The binder covered a largely helical surface of a cysteine-rich CPCC domain-containing protein from Streptomyces. One target helix offered small and hydrophobic residues alongside arginines, and a second added a greasy patch next to an aspartate.

Target sequence: MEEEEEETETVCRVCGFDGPVVWEGGWPTEDICPCCGNESDISDSSVTGVRVYRGYWVANGAPWRDGLEERRQRAAGWDLLRQMANIPPQWR

Starting minibinder, 88 residues: LQGILHIAYRTDEHLERVEAGHFDRTEHEIFLIAIDSLIRAMEKGYRKSGMKAYRFIAMQLKKAKRALQNLDRKEVARIIKKLEKVIN

Here is the predicted structure of the unmutated complex.
């Protein structure tokens, strides 16, 4: 049984936020992650790029790009480690 | 750079729980991932700027990763103090 590679990616490769479609069928969507600010195909086309960007993000205190979404998520009990556990294994 | 200390303090708290008999595999893996990413970012910062603080922080983070892998809380505490002097 083969898994289809045409499915959308809604989980940020950098920070694990599950939201906008960031990759679709292997192609970037140019969406910007509201959490870490990663724009698809700028830093997240390779594991090396993802790890560097994630490192800068974490080093700066893991700030949210979108303050409205931050407030929503914190009100819902957001935890950095739980979100990072969503990072697809191949992007860790 | 305060995010680095935040991760280090959280790592110490994780190891405190491990000493109390509560090992969380997911949390342990996520701390390793975070530390690896911090190392790569500091190494890039050194390559781009030449600032020795980036190199020193990267070295301490490599030691912290090894300490976490060995569940060595005392070494993590020593590293935290060194990071505090450079970052604060």
């Amino acid at each position: 049984m083969e898994e289809e590679e045409e499915e959308t990616e809604t989980v940020c490769r950098v920070c694990g936020f599950d939201g906008p479609v960031v990759w679709e069928g292997g192609w970037p969507t140019e969406d910007i992650c509201p959490c870490c600010g990663n724009e698809s195909d700028i830093s997240d086309s390779s594991v090396t790029g993802v790890r560097v960007y994630r490192g800068y993000w974490v080093a700066n205190g893991a700030p949210w790009r979108d303050g409205l979404e931050e407030r929503r998520q914190r009100a819902a009990g957001w935890d950095l480690l739980r979100q990072m556990a969503n990072i697809p294994p191949q992007w860790r | 750079l305060q995010g680095i200390l935040h991760i280090a303090y959280r790592t110490d708290e994780h190891l405190e729980r491990v000493e109390a008999g509560h090992f969380d595999r997911t949390e342990h893996e996520i701390f390793l991932i975070a530390i690896d990413s911090l190392i790569r970012a500091m190494e890039k910062g050194y390559r781009k700027s030449g600032m020795k603080a980036y190199r020193f922080i990267a070295m301490q983070l490599k030691k912290a990763k090894r300490a976490l892998q060995n569940l060595d809380r005392k070494e993590v505490a020593r590293i935290i103090k060194k990071l505090e002097k450079v970052i604060n």

All structures and outcomes here were computed, and none has been tested at the bench. Each mutant was compared with its parent, the best design up to that point.

## Mutant 1: R10Y+A41I

The binder's R10 formed a salt bridge with target D79 and touched L81, while its A41 sat against target G55 and Y56. The mutant was predicted to bind far less avidly than the parent and could not be placed reliably. Losing the charge pair, crowding the target helix, or both could have been responsible.

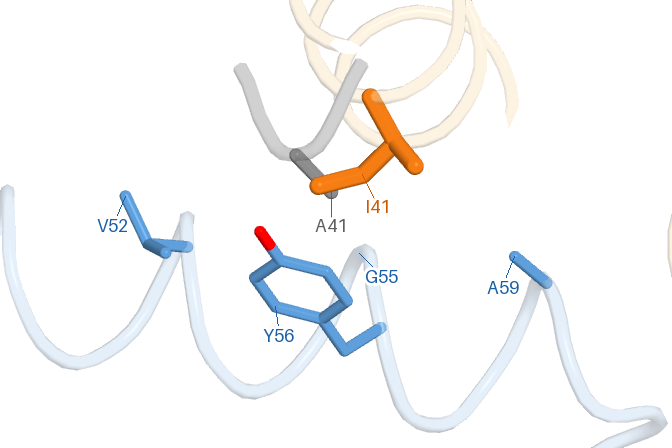
A41I near target V52, G55, Y56 and A59, with the old side chain gray, the new one orange and target residues blue. In every panel, a dashed line is a polar contact in that particular model; some don't hold up in repeat predictions, and the text doesn't count them.

## Mutant 2: S37Y+A41F

Binder S37 hydrogen-bonded to target R54, one helical turn from the binder's A41. The takeaway for this pair was that predicted binding deteriorated sharply. No dependable binding pose emerged, perhaps because there was too little room for one or both aromatic rings.

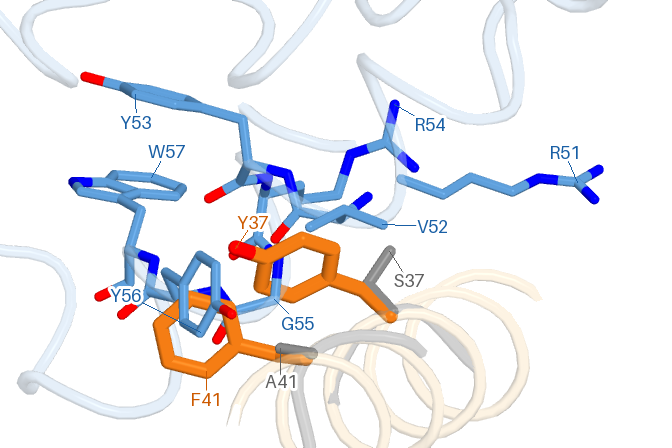
S37Y+A41F laid onto the parent's pose, near target R54, G55 and Y56.

## Mutant 3: I4M

I4, on the binder's first helix, rested against target A59. With methionine there, the modelled association was disfavored relative to the parent. The new contacts were uncertain, but branched isoleucine may have fitted better than a longer, floppier chain.

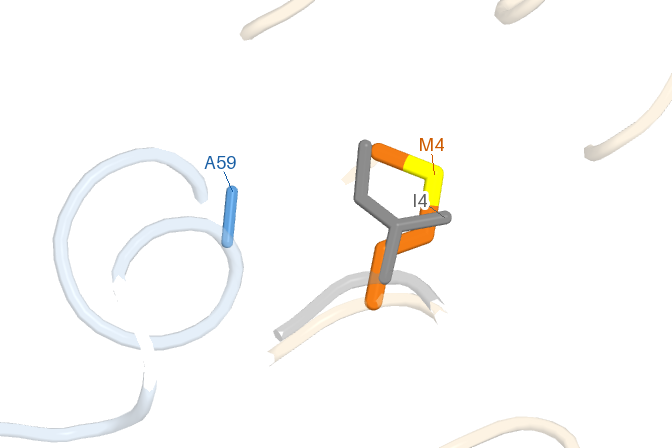
I4M beside target A59.

## Mutant 4: I7V

Binder I7 leaned on target V58. Trimming it to valine tended to worsen predicted binding and left the binder's placement unclear. The missing carbon may have been needed to reach the target.

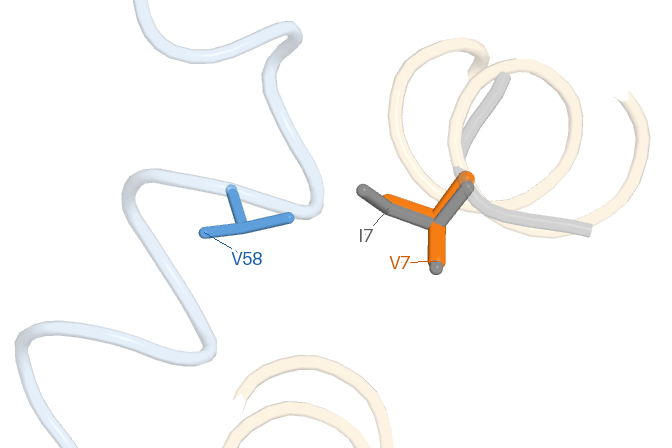
I7V beside target V58.

## Mutant 5: L1Q

The binder's L1 made a backbone-to-backbone hydrogen bond with target A59. With glutamine, the computed interaction kept about the parent's strength. Q1 only grazed A59, while binder A41 and G45 gained backbone hydrogen bonds to target Y56, possibly compensating. The mutation was not kept.

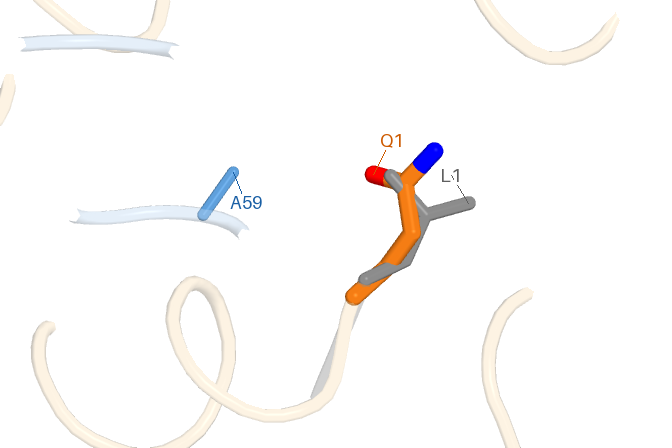
L1Q beside target A59.

## Mutant 6: I30W+K44A

Binder I30 touched the target's L81, M84 and A85, and binder K44 lay against the target's V52 and Y56. The mutant bound much worse, according to the prediction, and had no trustworthy pose. Tryptophan may have been too bulky or alanine too short, but the pair could not separate those effects.

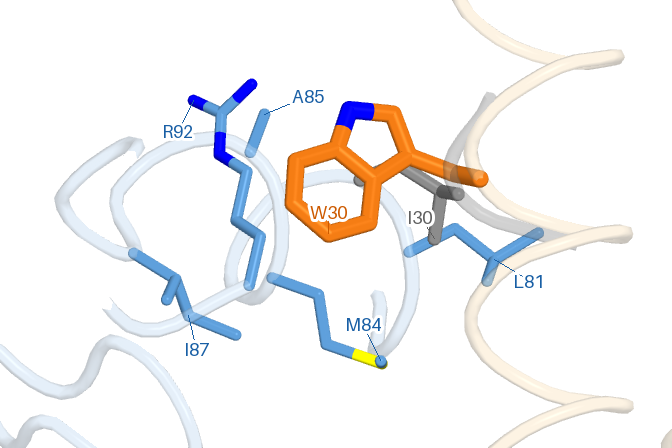
I30W near target L81, M84 and A85.

## Mutant 7: R40A+K44M

Binder R40 pressed against target R51, putting two positive charges together, while binder K44 contacted target V52 and Y56. This mutant was expected to bind more avidly, and it became the parent. A40 touched target R51 and V52, and M44 touched V52, although binder R10 lost its contact with target L81. Relief of charge repulsion was a plausible reason, but neither mutation was tried alone.

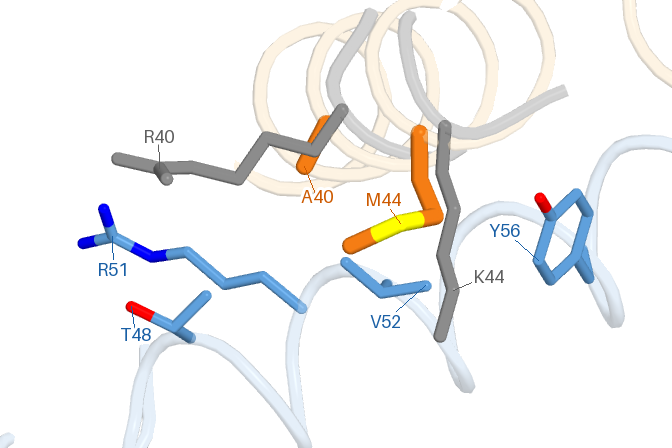
R40A+K44M near target R51, V52 and Y56.

## Mutant 8: S37A

Binder S37 lay against target R51 and R54, hydrogen-bonding to the latter. With alanine, predicted binding held steady, and the parent stayed. A37 touched both arginines without the hydrogen bond, suggesting that the bond contributed little overall.

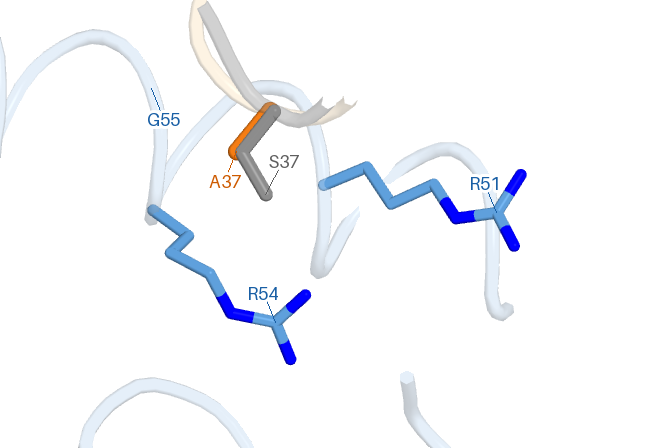
S37A near target R51, R54 and G55.

## Mutant 9: G3R+A41S

The backbone of binder G3 hydrogen-bonded to that of target A59. Binder A41 nestled against target G55 and Y56, with a backbone hydrogen bond to Y56. For this mutant, the computed association was strongly disfavored, with no reliable pose. Arginine may have obstructed a close approach, or serine may have buried a hydroxyl without a partner.

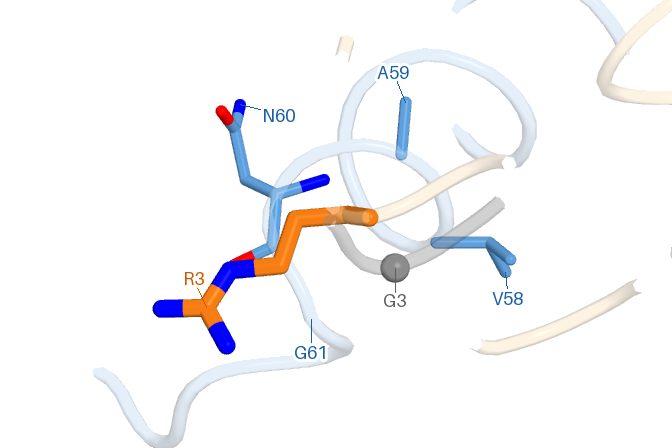
G3R near target V58, A59, N60 and G61.

## Mutant 10: S37W

Tryptophan replaced the binder's small serine beside target R51 and R54, and tended to worsen modelled binding. W37 still touched both and reached target M84 and I87, but the hydrogen bond disappeared. Binder I33, L38 and A40 also lost contact with target R54, G55 and R51, respectively, as though the ring had wedged the helices apart.

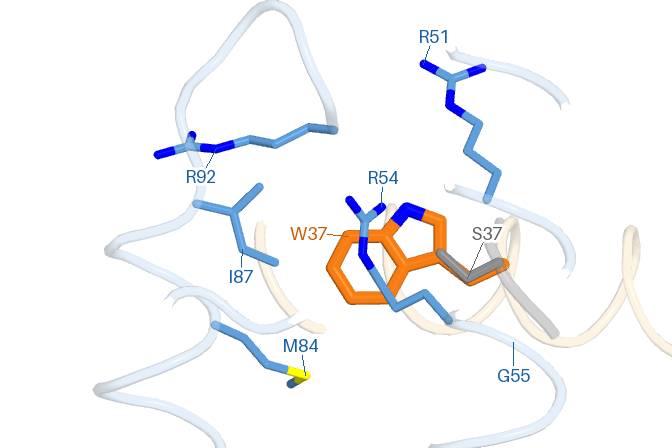
S37W among target R51, R54, M84 and I87.

## Mutant 11: A41L

This time binder A41, facing target G55 and Y56, changed alone. The predicted interaction lost strength against the parent. Leucine kept both neighbors but lost the backbone hydrogen bond, and binder I4 and F31 came away from target A59 and L81. The site probably had room for little beyond a methyl group, consistent with the earlier pairs containing isoleucine or phenylalanine.

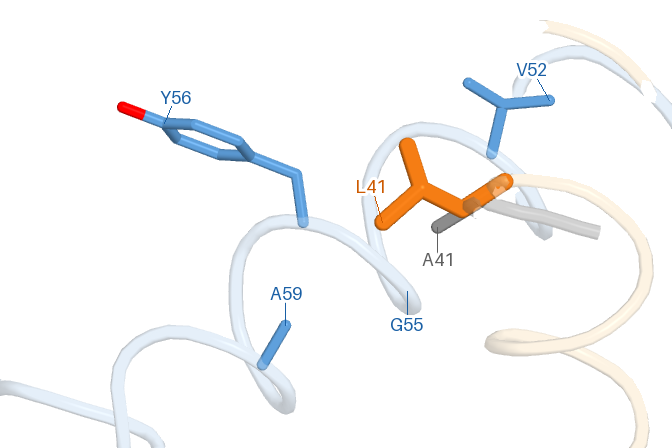
A41L near target G55 and Y56.

## Mutant 12: I30T

Binder I30 covered target L81, M84 and A85. The threonine mutant bound better in the prediction and became the parent. T30 kept L81 and M84, and binder R10 regained target L81. A smaller branched residue may have let the binder settle more comfortably on this patch.

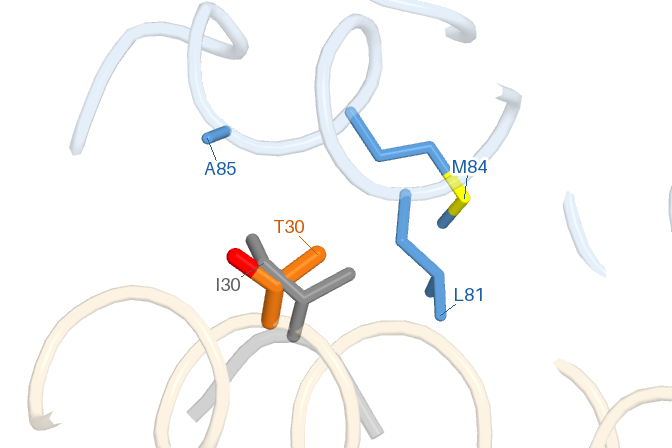
I30T near target L81, M84 and A85.

## Mutant 13: L38E

Binder L38 spanned target G55, V58 and A59. The glutamate mutant was predicted to bind less avidly than the parent. E38 held on to V58 only, and its charge was probably costly to pull out of water onto such a nonpolar surface.

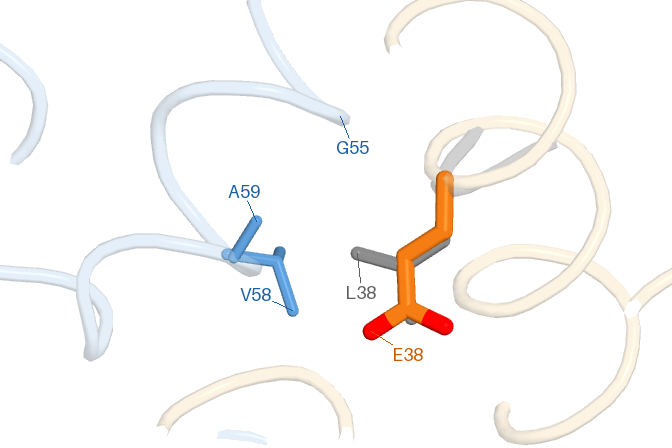
L38E near target G55, V58 and A59.

## Mutant 14: D24S+I33T

D24, in a binder loop, had no consistent target contact, while binder I33 lay against target R54 and R92. Here the takeaway was that computed binding improved, and both mutations were carried forward. S24 likewise made no lasting contact, and T33 touched the same arginines, so the contacts did not explain the gain or reveal which mutation mattered.

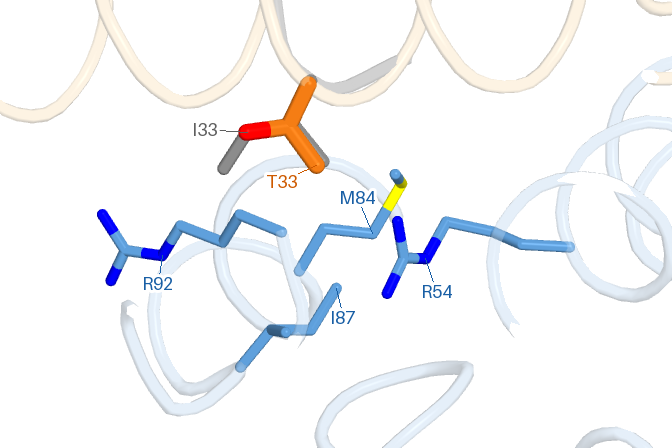
I33T near target R54 and R92.

## Mutant 15: S37A

In the updated parent, binder S37 still touched target R51 and hydrogen-bonded to R54. With alanine, the modelled association was on par with the parent, so serine stayed. A37 contacted both arginines, again suggesting that the hydroxyl was dispensable.

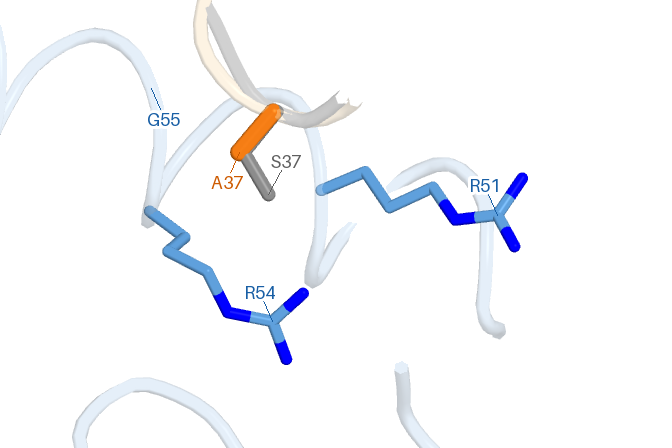
S37A beside target R51, R54 and G55.

## Mutant 16: F31L

Binder F31 rested on target L81. Swapping it for leucine tended to improve predicted binding, and the mutation was kept. L31 had the same partner, so the contacts alone gave no explanation, though a smaller aliphatic side chain may have fitted more easily.

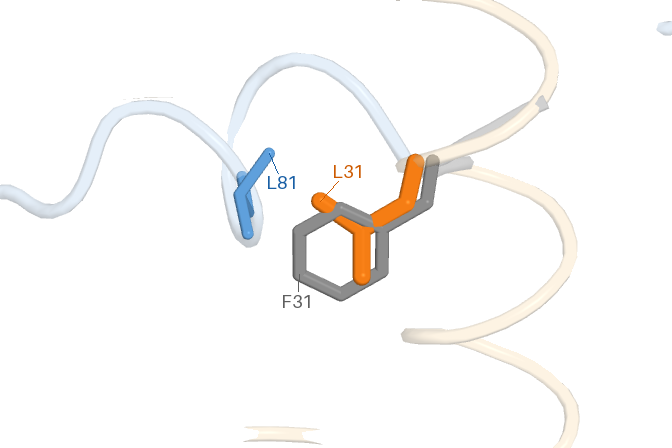
F31L beside target L81.

## Mutant 17: H6E+A77E

Binder H6 only brushed target L80, and A77, on the binder's fourth helix, had no regular target contact. The computed interaction roughly matched the parent's strength, and the pair was not adopted. Neither glutamate engaged the target steadily, which probably explained the indifference.

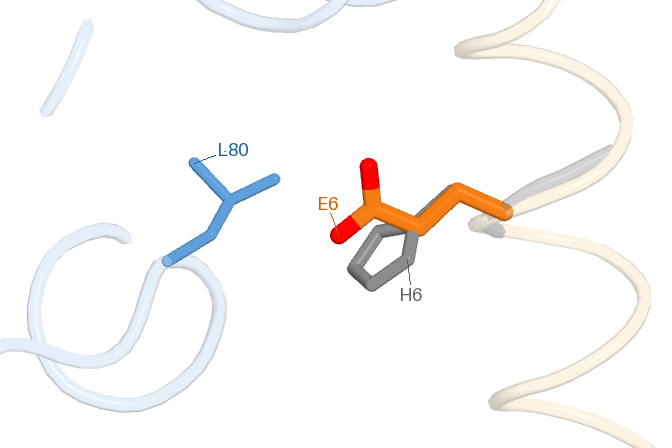
H6E near target L80.

## Mutant 18: A34L

Binder A34 made only glancing contact with target M84. The leucine mutant bound worse, by prediction. L34 reached target L81 and M84, binder E27 picked up target L81, and binder S37 gained a hydrogen bond to the backbone of target R51. These added contacts did not explain the loss, though the extra bulk may have strained the fit.

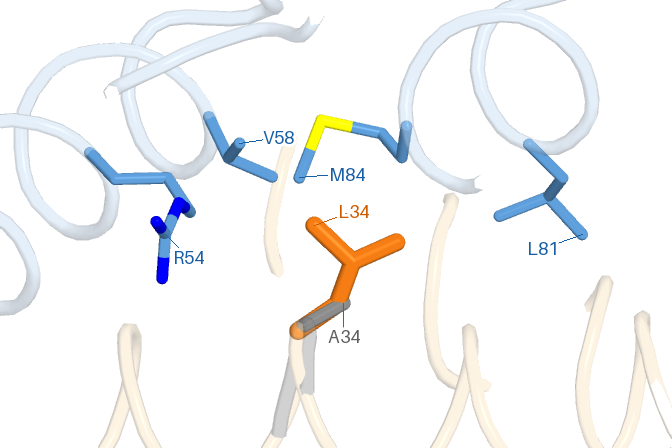
A34L near target R54, V58, L81 and M84.

## What the predictions favored

The best design was mutant 16, carrying D24S+I30T+F31L+I33T+R40A+K44M. It was predicted to bind far better than the start, with a confidently modelled interface.

Final sequence: LQGILHIAYRTDEHLERVEAGHFSRTEHETLLTAIDSLIAAMEMGYRKSGMKAYRFIAMQLKKAKRALQNLDRKEVARIIKKLEKVIN

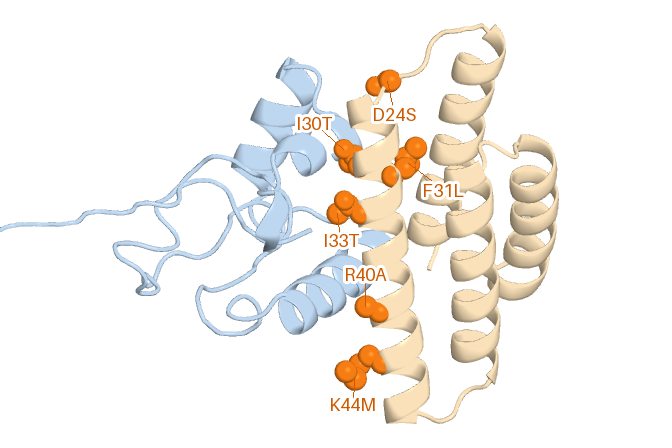
The final complex, with the target pale blue, the binder pale orange and side chains that differ from the start as orange spheres.

The predictions favored a close, nonpolar fit around the target's G55, Y56, V58 and A59. On the binder, that meant isoleucines at 4 and 7, leucine at 38 and alanine at 41, with G3 supplying a backbone hydrogen bond. Against the target's L81 and M84 patch, they preferred the smaller threonine at binder position 30 and leucine at 31, while binder R10 retained its salt bridge to target D79.

Near the target's arginines, they favored a small residue at binder position 37, either serine or alanine. The binder's uncharged T33, A40 and M44 also suited this region, although each arrived as part of a pair. The changes to avoid were extra bulk at binder positions 34, 37 and 41, a negative charge at 38, and probably a positive charge at 40, opposite target R51.